Client: The target is a bacterial HicA family toxin from a type II toxin-antitoxin system: MKKYSSNKDINMLVRILLKKKGWSIKQGRHPRLITPSGIKITVPSTPSDCRAFKSFKMDIRRLKEL
The starting antibody Fv, numbered sequentially along each chain, is: VH: QVQLVQSGAEVKKPGASVKVSCRASGYTPPMPYDSWVRQAPGQGLEWMGWIFPKYGNTDYSQKLQGRVTMTTDTSTNTVYMELRTLQSDDTAVYYCARFYVTEDPDGTLKVPDVWGQGTTVTVSS VL: DVVMTQSPLSLPVTLGQPASISCRSSQSLLDSDGNTRLNWFQQGPGQSPRRLIYKVSNRDSGVPDRFSGSGSGTDFTLKISRVEAEDVGVYYCMQRRRLIWTFGGGTKVEIK

Here is the predicted structure of the unmutated complex.
């Protein structure tokens, strides 16, 4: 199972997004999630902040509007 | 309200570079991205590129790839567009535009756009 | 690369009468996620551009309801139901798939 983050909730969200049309991931030294509009974002791989999932989820919500 | 204020007009010789600044004043939105558009005299709009500072994304038009660089200074809420190896057909008004996400009290997201006033760059020998 | 073609290039209209502007793309603008990222911009004389319509038919905040957008695939239309003096200027369609922008050539609306 491909792992994108040490945070379980972030991993789950990324996997869900990658199943949707228009979402993809660009491989490399630091894999980047690509939104349907083409924005390339970095998945928080080792977040230390307990609020990391909520922050990432809100970022995804905003990105969907772009 | 966000306002974008661009640097003043520039006169350059062919082969030189120009660096146009675009400073946002007022409330700083959480997730802005900036696009640059130019307009030669009497011509239409031409997209140059965009920058999304939060994620370090830049993309430039194929025509300008290799000659244009967009950067930010987050301490001053300023975006820069540098165009190198200027030619006479780079004479134009250069606009910055900012897109950012806002949330209404009812939770509805909107993406307003704000444009700078434009910066005239004249390239002449 | 996507080419955007507008017609007419110049559109003189009588105040209070309708105006219609056509925009055609060289490729379908329908994305795999179901979105069609086709926008319309307005630029008044001596002014910066402003967005009027996004995703084909959605008006931005503060845009009068006399402006409407329609179309799909490769063919798109901006309509002004009753032209007012403040509507003079140049109108641009623009596609922005994956944040790569392409503008149409513009349509100059003027009062005759």
């Amino acid at each position: 199972m491909k792992k994108y983050s040490s945070n379980k909730d972030i991993n789950m969200l990324v996997r869900i997004l990658l199943k949707k049309k228009g979402w993809s991931i660009k491989q490399g030294r630091h894999p980047r999630l690509i939104t349907p509009s083409g924005i390339k974002i970095t998945v928080p791989s080792t977040p230390s902040d307990c609020r990391a999932f909520k922050s990432f989820k809100m970022d995804i919500r905003r990105l969907k509007e772009l | 309200q966000v306002q974008l204020v661009q640097s003043g007009a520039e006169v350059k010789k062919p082969g030189a570079s120009v660096k146009v600044s675009c400073r946002a004043s007022g409330y700083t939105p959480p997730m802005p991205y900036d696009s640059w558009v130019r307009q030669a005299p009497g011509q239409g709009l031409e997209w140059m590129g965009w920058i999304f500072p939060k994620y370090g994304n830049t993309d430039y038009s194929q025509k300008l790839q290799g000659r244009v660089t967009m950067t930010t200074d987050t301490s001053t809420n300023t975006v820069y567009m540098e165009l190198r190896t200027l030619q006479s057909d780079d004479t134009a008004v250069y606009y910055c535009a900012r897109f950012y996400v806002t949330e209404d009290p009812d939770g509805t997201l909107k993406v307003p756009d704000v444009w700078g006033q434009g910066t005239t760059v004249t390239v002449s020998s | 690369d996507v080419v955007m073609t507008q017609s007419p290039l110049s559109l003189p209209v009588t105040l209070g009468q309708p105006a219609s502007i056509s925009c055609r793309s060289s490729q379908s603008l329908l994305d795999s996620d179901g979105n069609t990222r086709l926008n319309w911009f307005q630029q008044g004389p001596g002014q910066s551009p402003r967005r009027l319509i996004y995703k084909v038919s959605n008006r931005d905040s503060g845009v009068p309801d006399r402006f409407s957008g329609s179309g799909s695939g490769t063919d798109f239309t901006l309509k002004i139901s009753r032209v007012e003096a403040e509507d003079v200027g140049v109108y641009y369609c623009m596609q922005r798939r994956r944040l790569i922008w392409t503008f149409g050539g513009g349509t100059k609306v003027e009062i005759k």

Consultant: Every structure and binding verdict here comes from computation, not experiment.

Client: Does heavy P30Y/K54N/Y55I weaken the hold? P30 rests on target R62, K54 forms a salt bridge with target D59, and Y55 packs against target I41 and L63 while hydrogen bonding to D59.

Consultant: Yes, the predicted hold is weaker, and no reliable pose emerges. Removing both polar links to D59 may contribute, but the three substitutions cannot be separated.

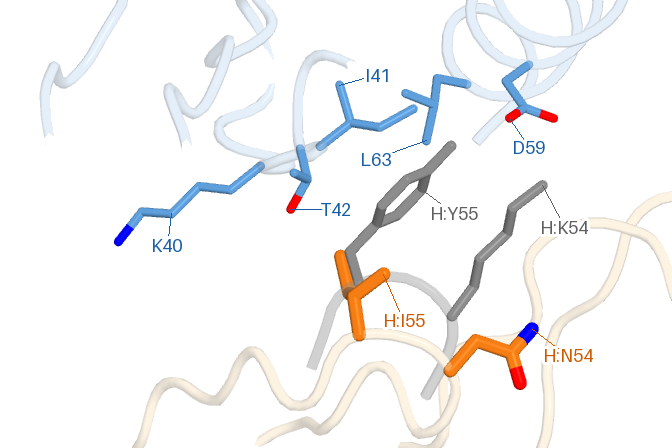
Heavy Y55I and K54N near target I41, D59 and L63, with old side chains gray, new ones orange and target residues blue. Each close-up shows one of several predicted models, with close polar atoms joined by dashes; the discussion ignores those that don't recur across predictions.

Client: Keep, cut or indifferent on heavy T108S with light D33N? T108 has no steady contact, and D33 lies against target P36.

Consultant: Indifferent; predicted binding is about flat, so the template stays. S108 remains off the target and N33 still meets P36, suggesting that contact needs no charge.

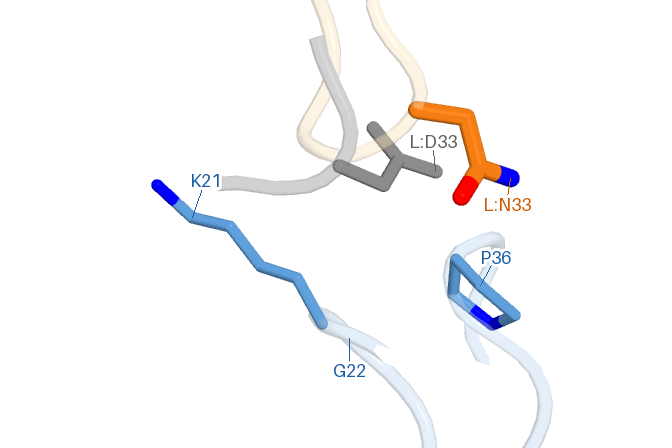
Light D33N near target K21, G22 and P36.

Client: Is heavy P30G/K54L an improvement or a regression? It replaces the proline on target R62 and the lysine paired with target D59.

Consultant: A predicted regression, with no dependable pose. Leucine cannot form the salt bridge and glycine may loosen the loop; either could matter.

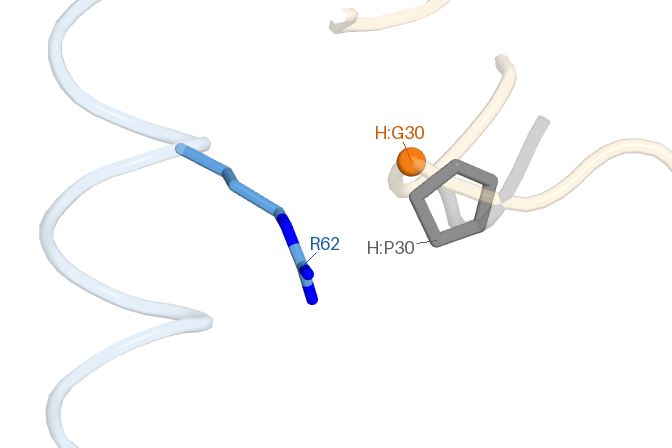
Heavy P30G beside target R62.

Client: Does heavy F52V/N57S with light D33N favor binding? F52 touches target I39, L63 and L66, N57 packs on target K40 and bonds to its backbone, and D33 meets target P36.

Consultant: It favors predicted binding and becomes the template. V52 touches only I39, S57 keeps both K40 contacts, and N33 leaves the target. Light L99 gains packing on target S37, while heavy V111 loses target L66. Smaller CDR-H2 side chains may seat better against the target strand, though none is isolated.

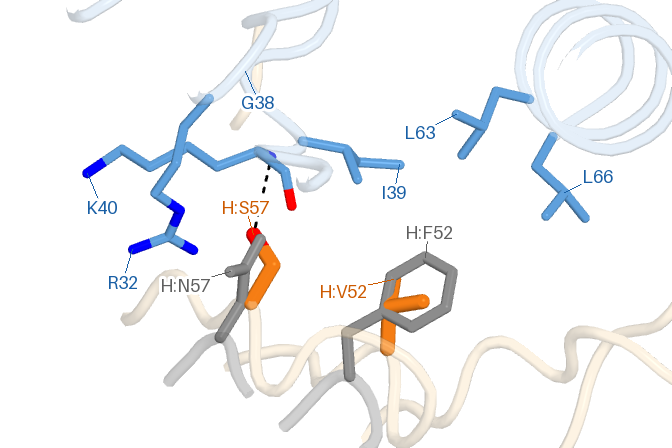
Heavy N57S and F52V near target I39, K40, L63 and L66.

Client: Does heavy P32Y/T108S loosen the grip? Neither original residue steadily touches the target.

Consultant: No, the modelled grip is firmer, and both carry forward. Neither new residue makes steady contact, so the contacts do not explain the gain.

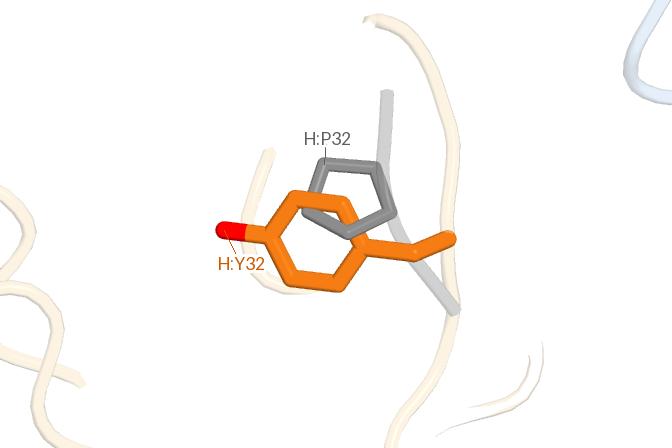
Heavy P32Y, with no target residue close enough to draw.

Client: What is your call on heavy Y55N/F99Q? Y55 packs on target I41 and bonds to target D59, while F99 grazes target L66.

Consultant: Cut; predicted binding is far worse, with no trustworthy pose. Exchanging two aromatic rings for amides may cost both interface packing and internal support.

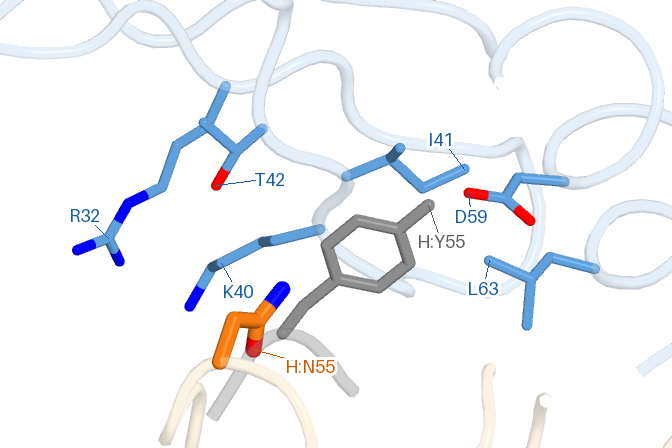
Heavy Y55N near target I41, D59 and L63.

Client: How does heavy W50L/Y55T with light S32A compare with the template? W50 covers target G38 and I39, Y55 contacts target I41 and D59, and S32 touches target K21.

Consultant: It is a predicted regression. L50 loses steady contact, while A32 keeps K21. T55 packs on target K40 and I41 and hydrogen bonds with target R32 and the K40 backbone. Those bonds apparently cannot replace two broad rings.

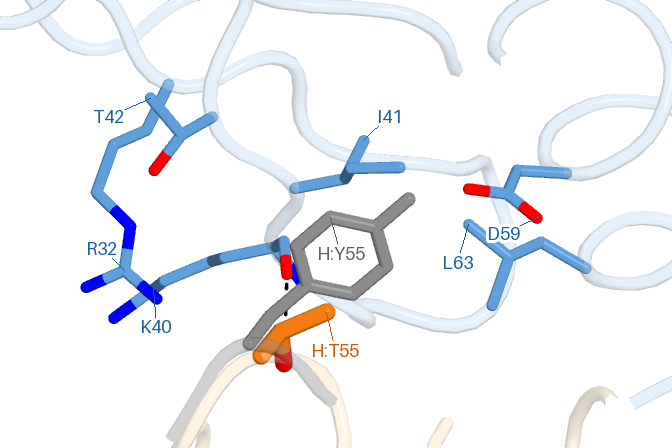
Heavy Y55T near target R32, K40 and I41.

Client: Comment on heavy V52L/S57A/F99N. V52 touches target I39, S57 bonds to the backbone of target K40, and F99 just reaches target L66.

Consultant: It strongly disfavors predicted binding, and the pose is unresolved. Alanine lacks the hydroxyl that probably makes that bond, but the other substitutions may share the blame.

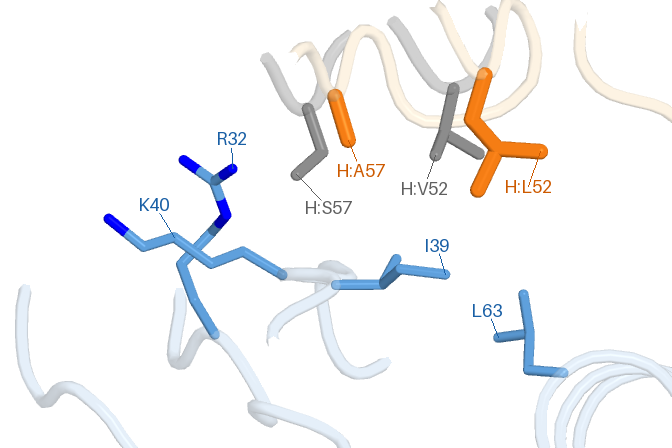
Heavy S57A and V52L near target I39 and K40.

Client: Is the hold reduced by heavy Y33T/Y55D/V111T? Y33 packs on target L66, Y55 contacts target I41 and D59, and V111 touches target E65 and L66.

Consultant: Yes, the predicted hold falls sharply and the pose shifts. T33 moves to target I39, D55 bonds to target T42, and T111 keeps its partners. Heavy V52 loses I39, and heavy S57 loses its backbone bond. Small polar groups probably suit this hydrophobic patch poorly.

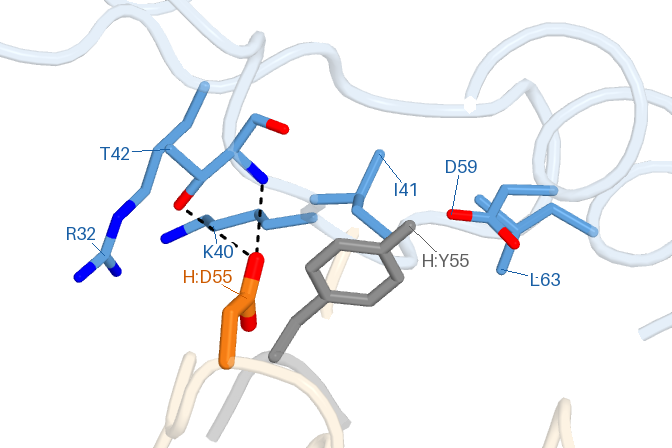
Heavy Y55D near target I41, T42 and D59.

Client: Keep or cut heavy P30Q/S57D with light N33E? P30 rests on target R62, S57 holds target K40, and N33 brushes target K21 and P36.

Consultant: Cut; computed binding worsens. Q30 keeps R62, E33 packs on P36, and D57 adds a salt bridge to its existing K40 contacts. Heavy W50 loses target G38, however. The new charge pair may not repay its cost in shed water and disturbed packing.

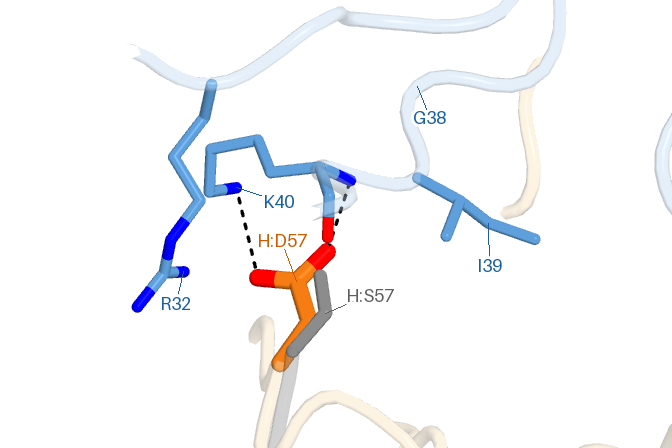
Heavy S57D near target G38, I39 and K40.

Client: Is heavy Y55F/T58D with light N33F a step forward or back? Y55 contacts target I41 and D59, T58 has no steady partner, and N33 skims target K21 and P36.

Consultant: Neither; it is predicted to be about on par, so the template stands. F55 packs on target I41 and L63 without the D59 bond, and D58 stays clear. Light F33 reaches target W23, P36 and K64. The ring at heavy 55 seems more important than its hydroxyl, although F33 could be masking a loss.

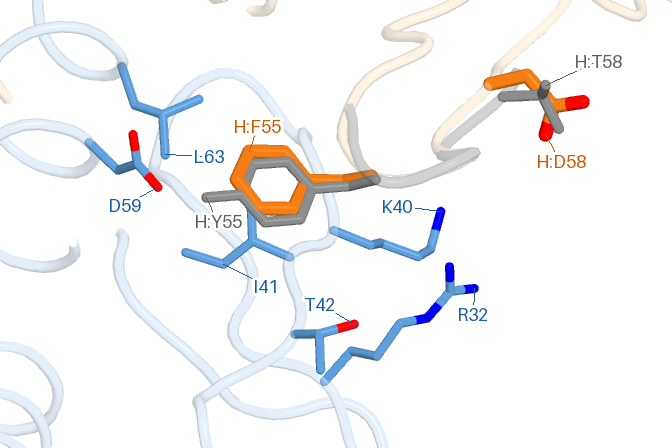
Heavy Y55F and T58D, with target I41, D59 and L63.

Client: Does heavy D104L with light R96D/W101M favor or disfavor binding? Only R96 has a steady contact, a hydrogen bond to the backbone of target L66.

Consultant: It favors binding in the prediction and becomes the template. None of the new residues steadily touches the target. Light R37 takes over the L66 bond, and heavy P30 leaves target R62. Perhaps D96 helps position R37, but no substitution can be credited alone.

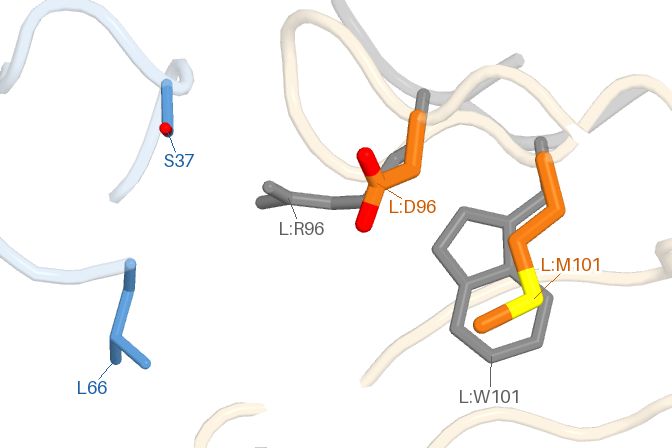
Light R96D and W101M, with target S37 and L66.

Client: Does heavy Y55N/V101W weaken the grip? Y55 now packs on target I41 and L63, and V101 on target R62, E65 and L66.

Consultant: Yes, the expected grip is much weaker, and no credible pose is found. The ring at 55 is gone again, and tryptophan may be too bulky against the target helix.

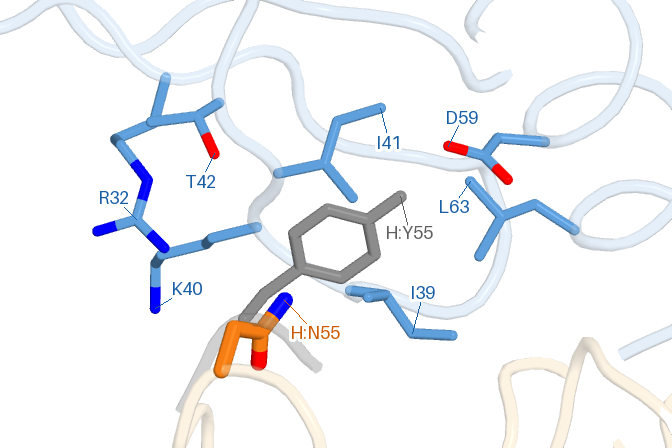
Heavy Y55N, laid onto the earlier design's pose, near target I41 and L63.

Client: Your call on heavy P112M with light D96N/L99G? P112 and D96 have no steady contacts, while L99 packs on target S37, I39 and L66.

Consultant: Cut; predicted binding worsens greatly. M112 stays clear, N96 grazes S37 and L66, and G99 has only a backbone bond with S37. Despite some gains elsewhere, heavy V52 loses I39, heavy Y55 loses target L63, and heavy E103 loses its salt bridge with target R61. Removing leucine plausibly leaves a hydrophobic gap.

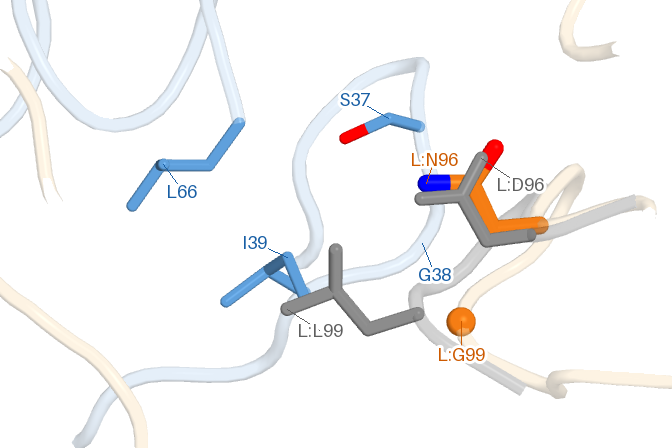
Light L99G and D96N near target S37, I39 and L66, with the old binder laid onto the new pose.

Client: Is heavy Y33N with light R98N an improvement or a regression? Y33 packs on target L66; R98 touches target S37 and bonds to the backbone of target P36.

Consultant: A regression, as modelled. Heavy N33 hardly reaches L66, and N98 touches P36 and S37 without the bond. Heavy E103 also loses target R61. Both replacements may be too short to do the original jobs.

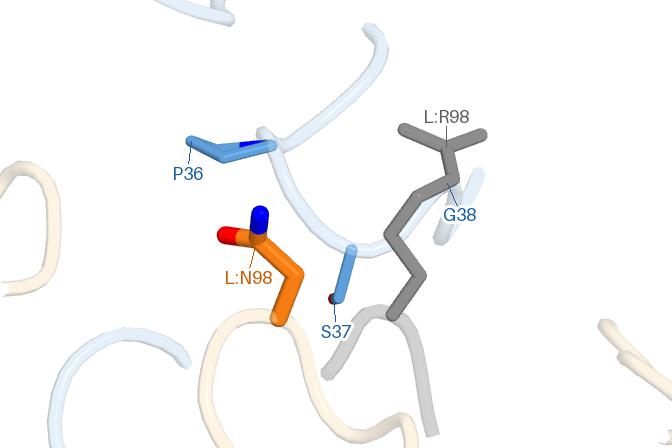
Light R98N beside target P36, S37 and G38.

Client: Comment on heavy S57T/V111F. S57 packs on target K40 and bonds to its backbone; V111 sits against target E65 and L66.

Consultant: It heavily disfavors predicted binding. T57 keeps the packing but loses the bond, F111 retains only E65, and heavy G107 loses its backbone bond to target R61. Branching at 57 or bulk at 111 may spoil a close fit.

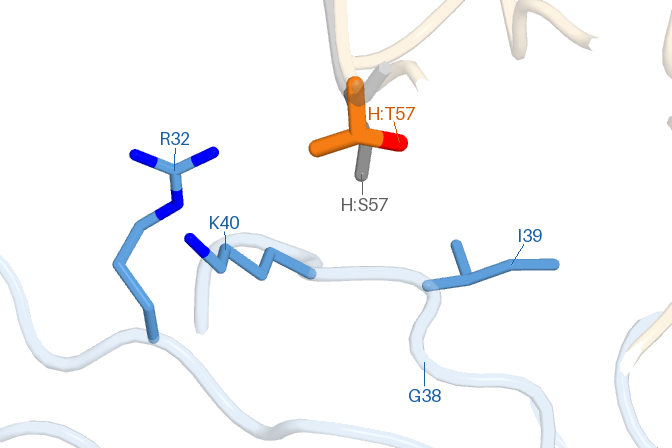
Heavy S57T near target I39 and K40.

Client: Does heavy Y33S with light K55H/R98N reduce the hold? Y33 packs on target L66, K55 grazes target E65, and R98 holds target P36 and S37.

Consultant: Yes, the computed hold is reduced. S33 and N98 only brush those partners, and H55 has no steady contact. Heavy V111 loses L66, and heavy E103 again loses target R61. This fits a need for reach at heavy 33, light 98 or both.

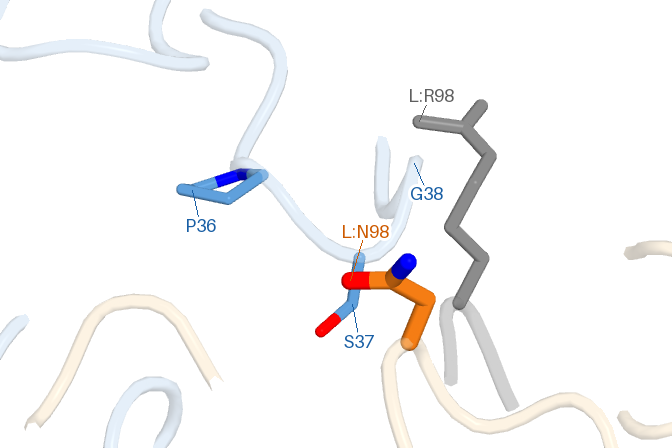
Light R98N near target P36, S37 and G38.

Client: Keep, cut or indifferent on heavy Y55V with light R37Y? Y55 spans target I41 and L63, and R37 bonds to the backbone of target L66.

Consultant: Cut; predicted binding worsens. V55 reaches only I41, Y37 loses steady contact, and light R98 loses its bond to target P36. Valine is hydrophobic but probably too short, and tyrosine appears a poor replacement for arginine's hydrogen bonding.

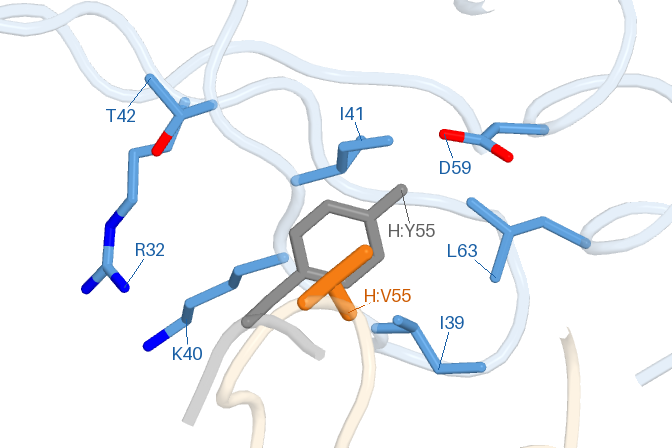
Heavy Y55V near target I41 and L63.

Client: Which design is best overall, and what does this target want?

Consultant: The best carries heavy P32Y/F52V/N57S/D104L/T108S and light D33N/R96D/W101M: VH: QVQLVQSGAEVKKPGASVKVSCRASGYTPPMYYDSWVRQAPGQGLEWMGWIVPKYGSTDYSQKLQGRVTMTTDTSTNTVYMELRTLQSDDTAVYYCARFYVTELPDGSLKVPDVWGQGTTVTVSS VL: DVVMTQSPLSLPVTLGQPASISCRSSQSLLDSNGNTRLNWFQQGPGQSPRRLIYKVSNRDSGVPDRFSGSGSGTDFTLKISRVEAEDVGVYYCMQDRRLIMTFGGGTKVEIK

Its interface is confidently modelled, and its predicted binding is far better than the starting design's.

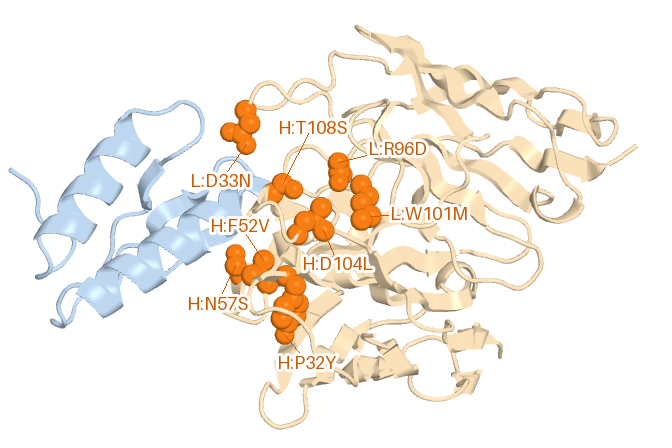
The final complex, with the target pale blue, the binder pale orange and side chains that differ from the start as orange spheres.

Consultant: The predictions favor hydrophobic cover over target I39, I41, L63 and L66. That means an aromatic ring at heavy 55, supported by heavy M31, Y33 and W50 and light L99, with compact valines at heavy 52, 101 and 111.

Around that patch, they favor heavy K54 paired with target D59, heavy E103 paired with target R61, and a small hydrogen bonding serine at heavy 57 beside target K40. The long arginines at light 37 and 98 reach the backbone of target L66 and P36.

They disfavor shrinking heavy 33 or 55, stripping light L99, enlarging the valines, and trading packing for extra polar contacts. Because substitutions come in groups, each of these preferences remains an inference.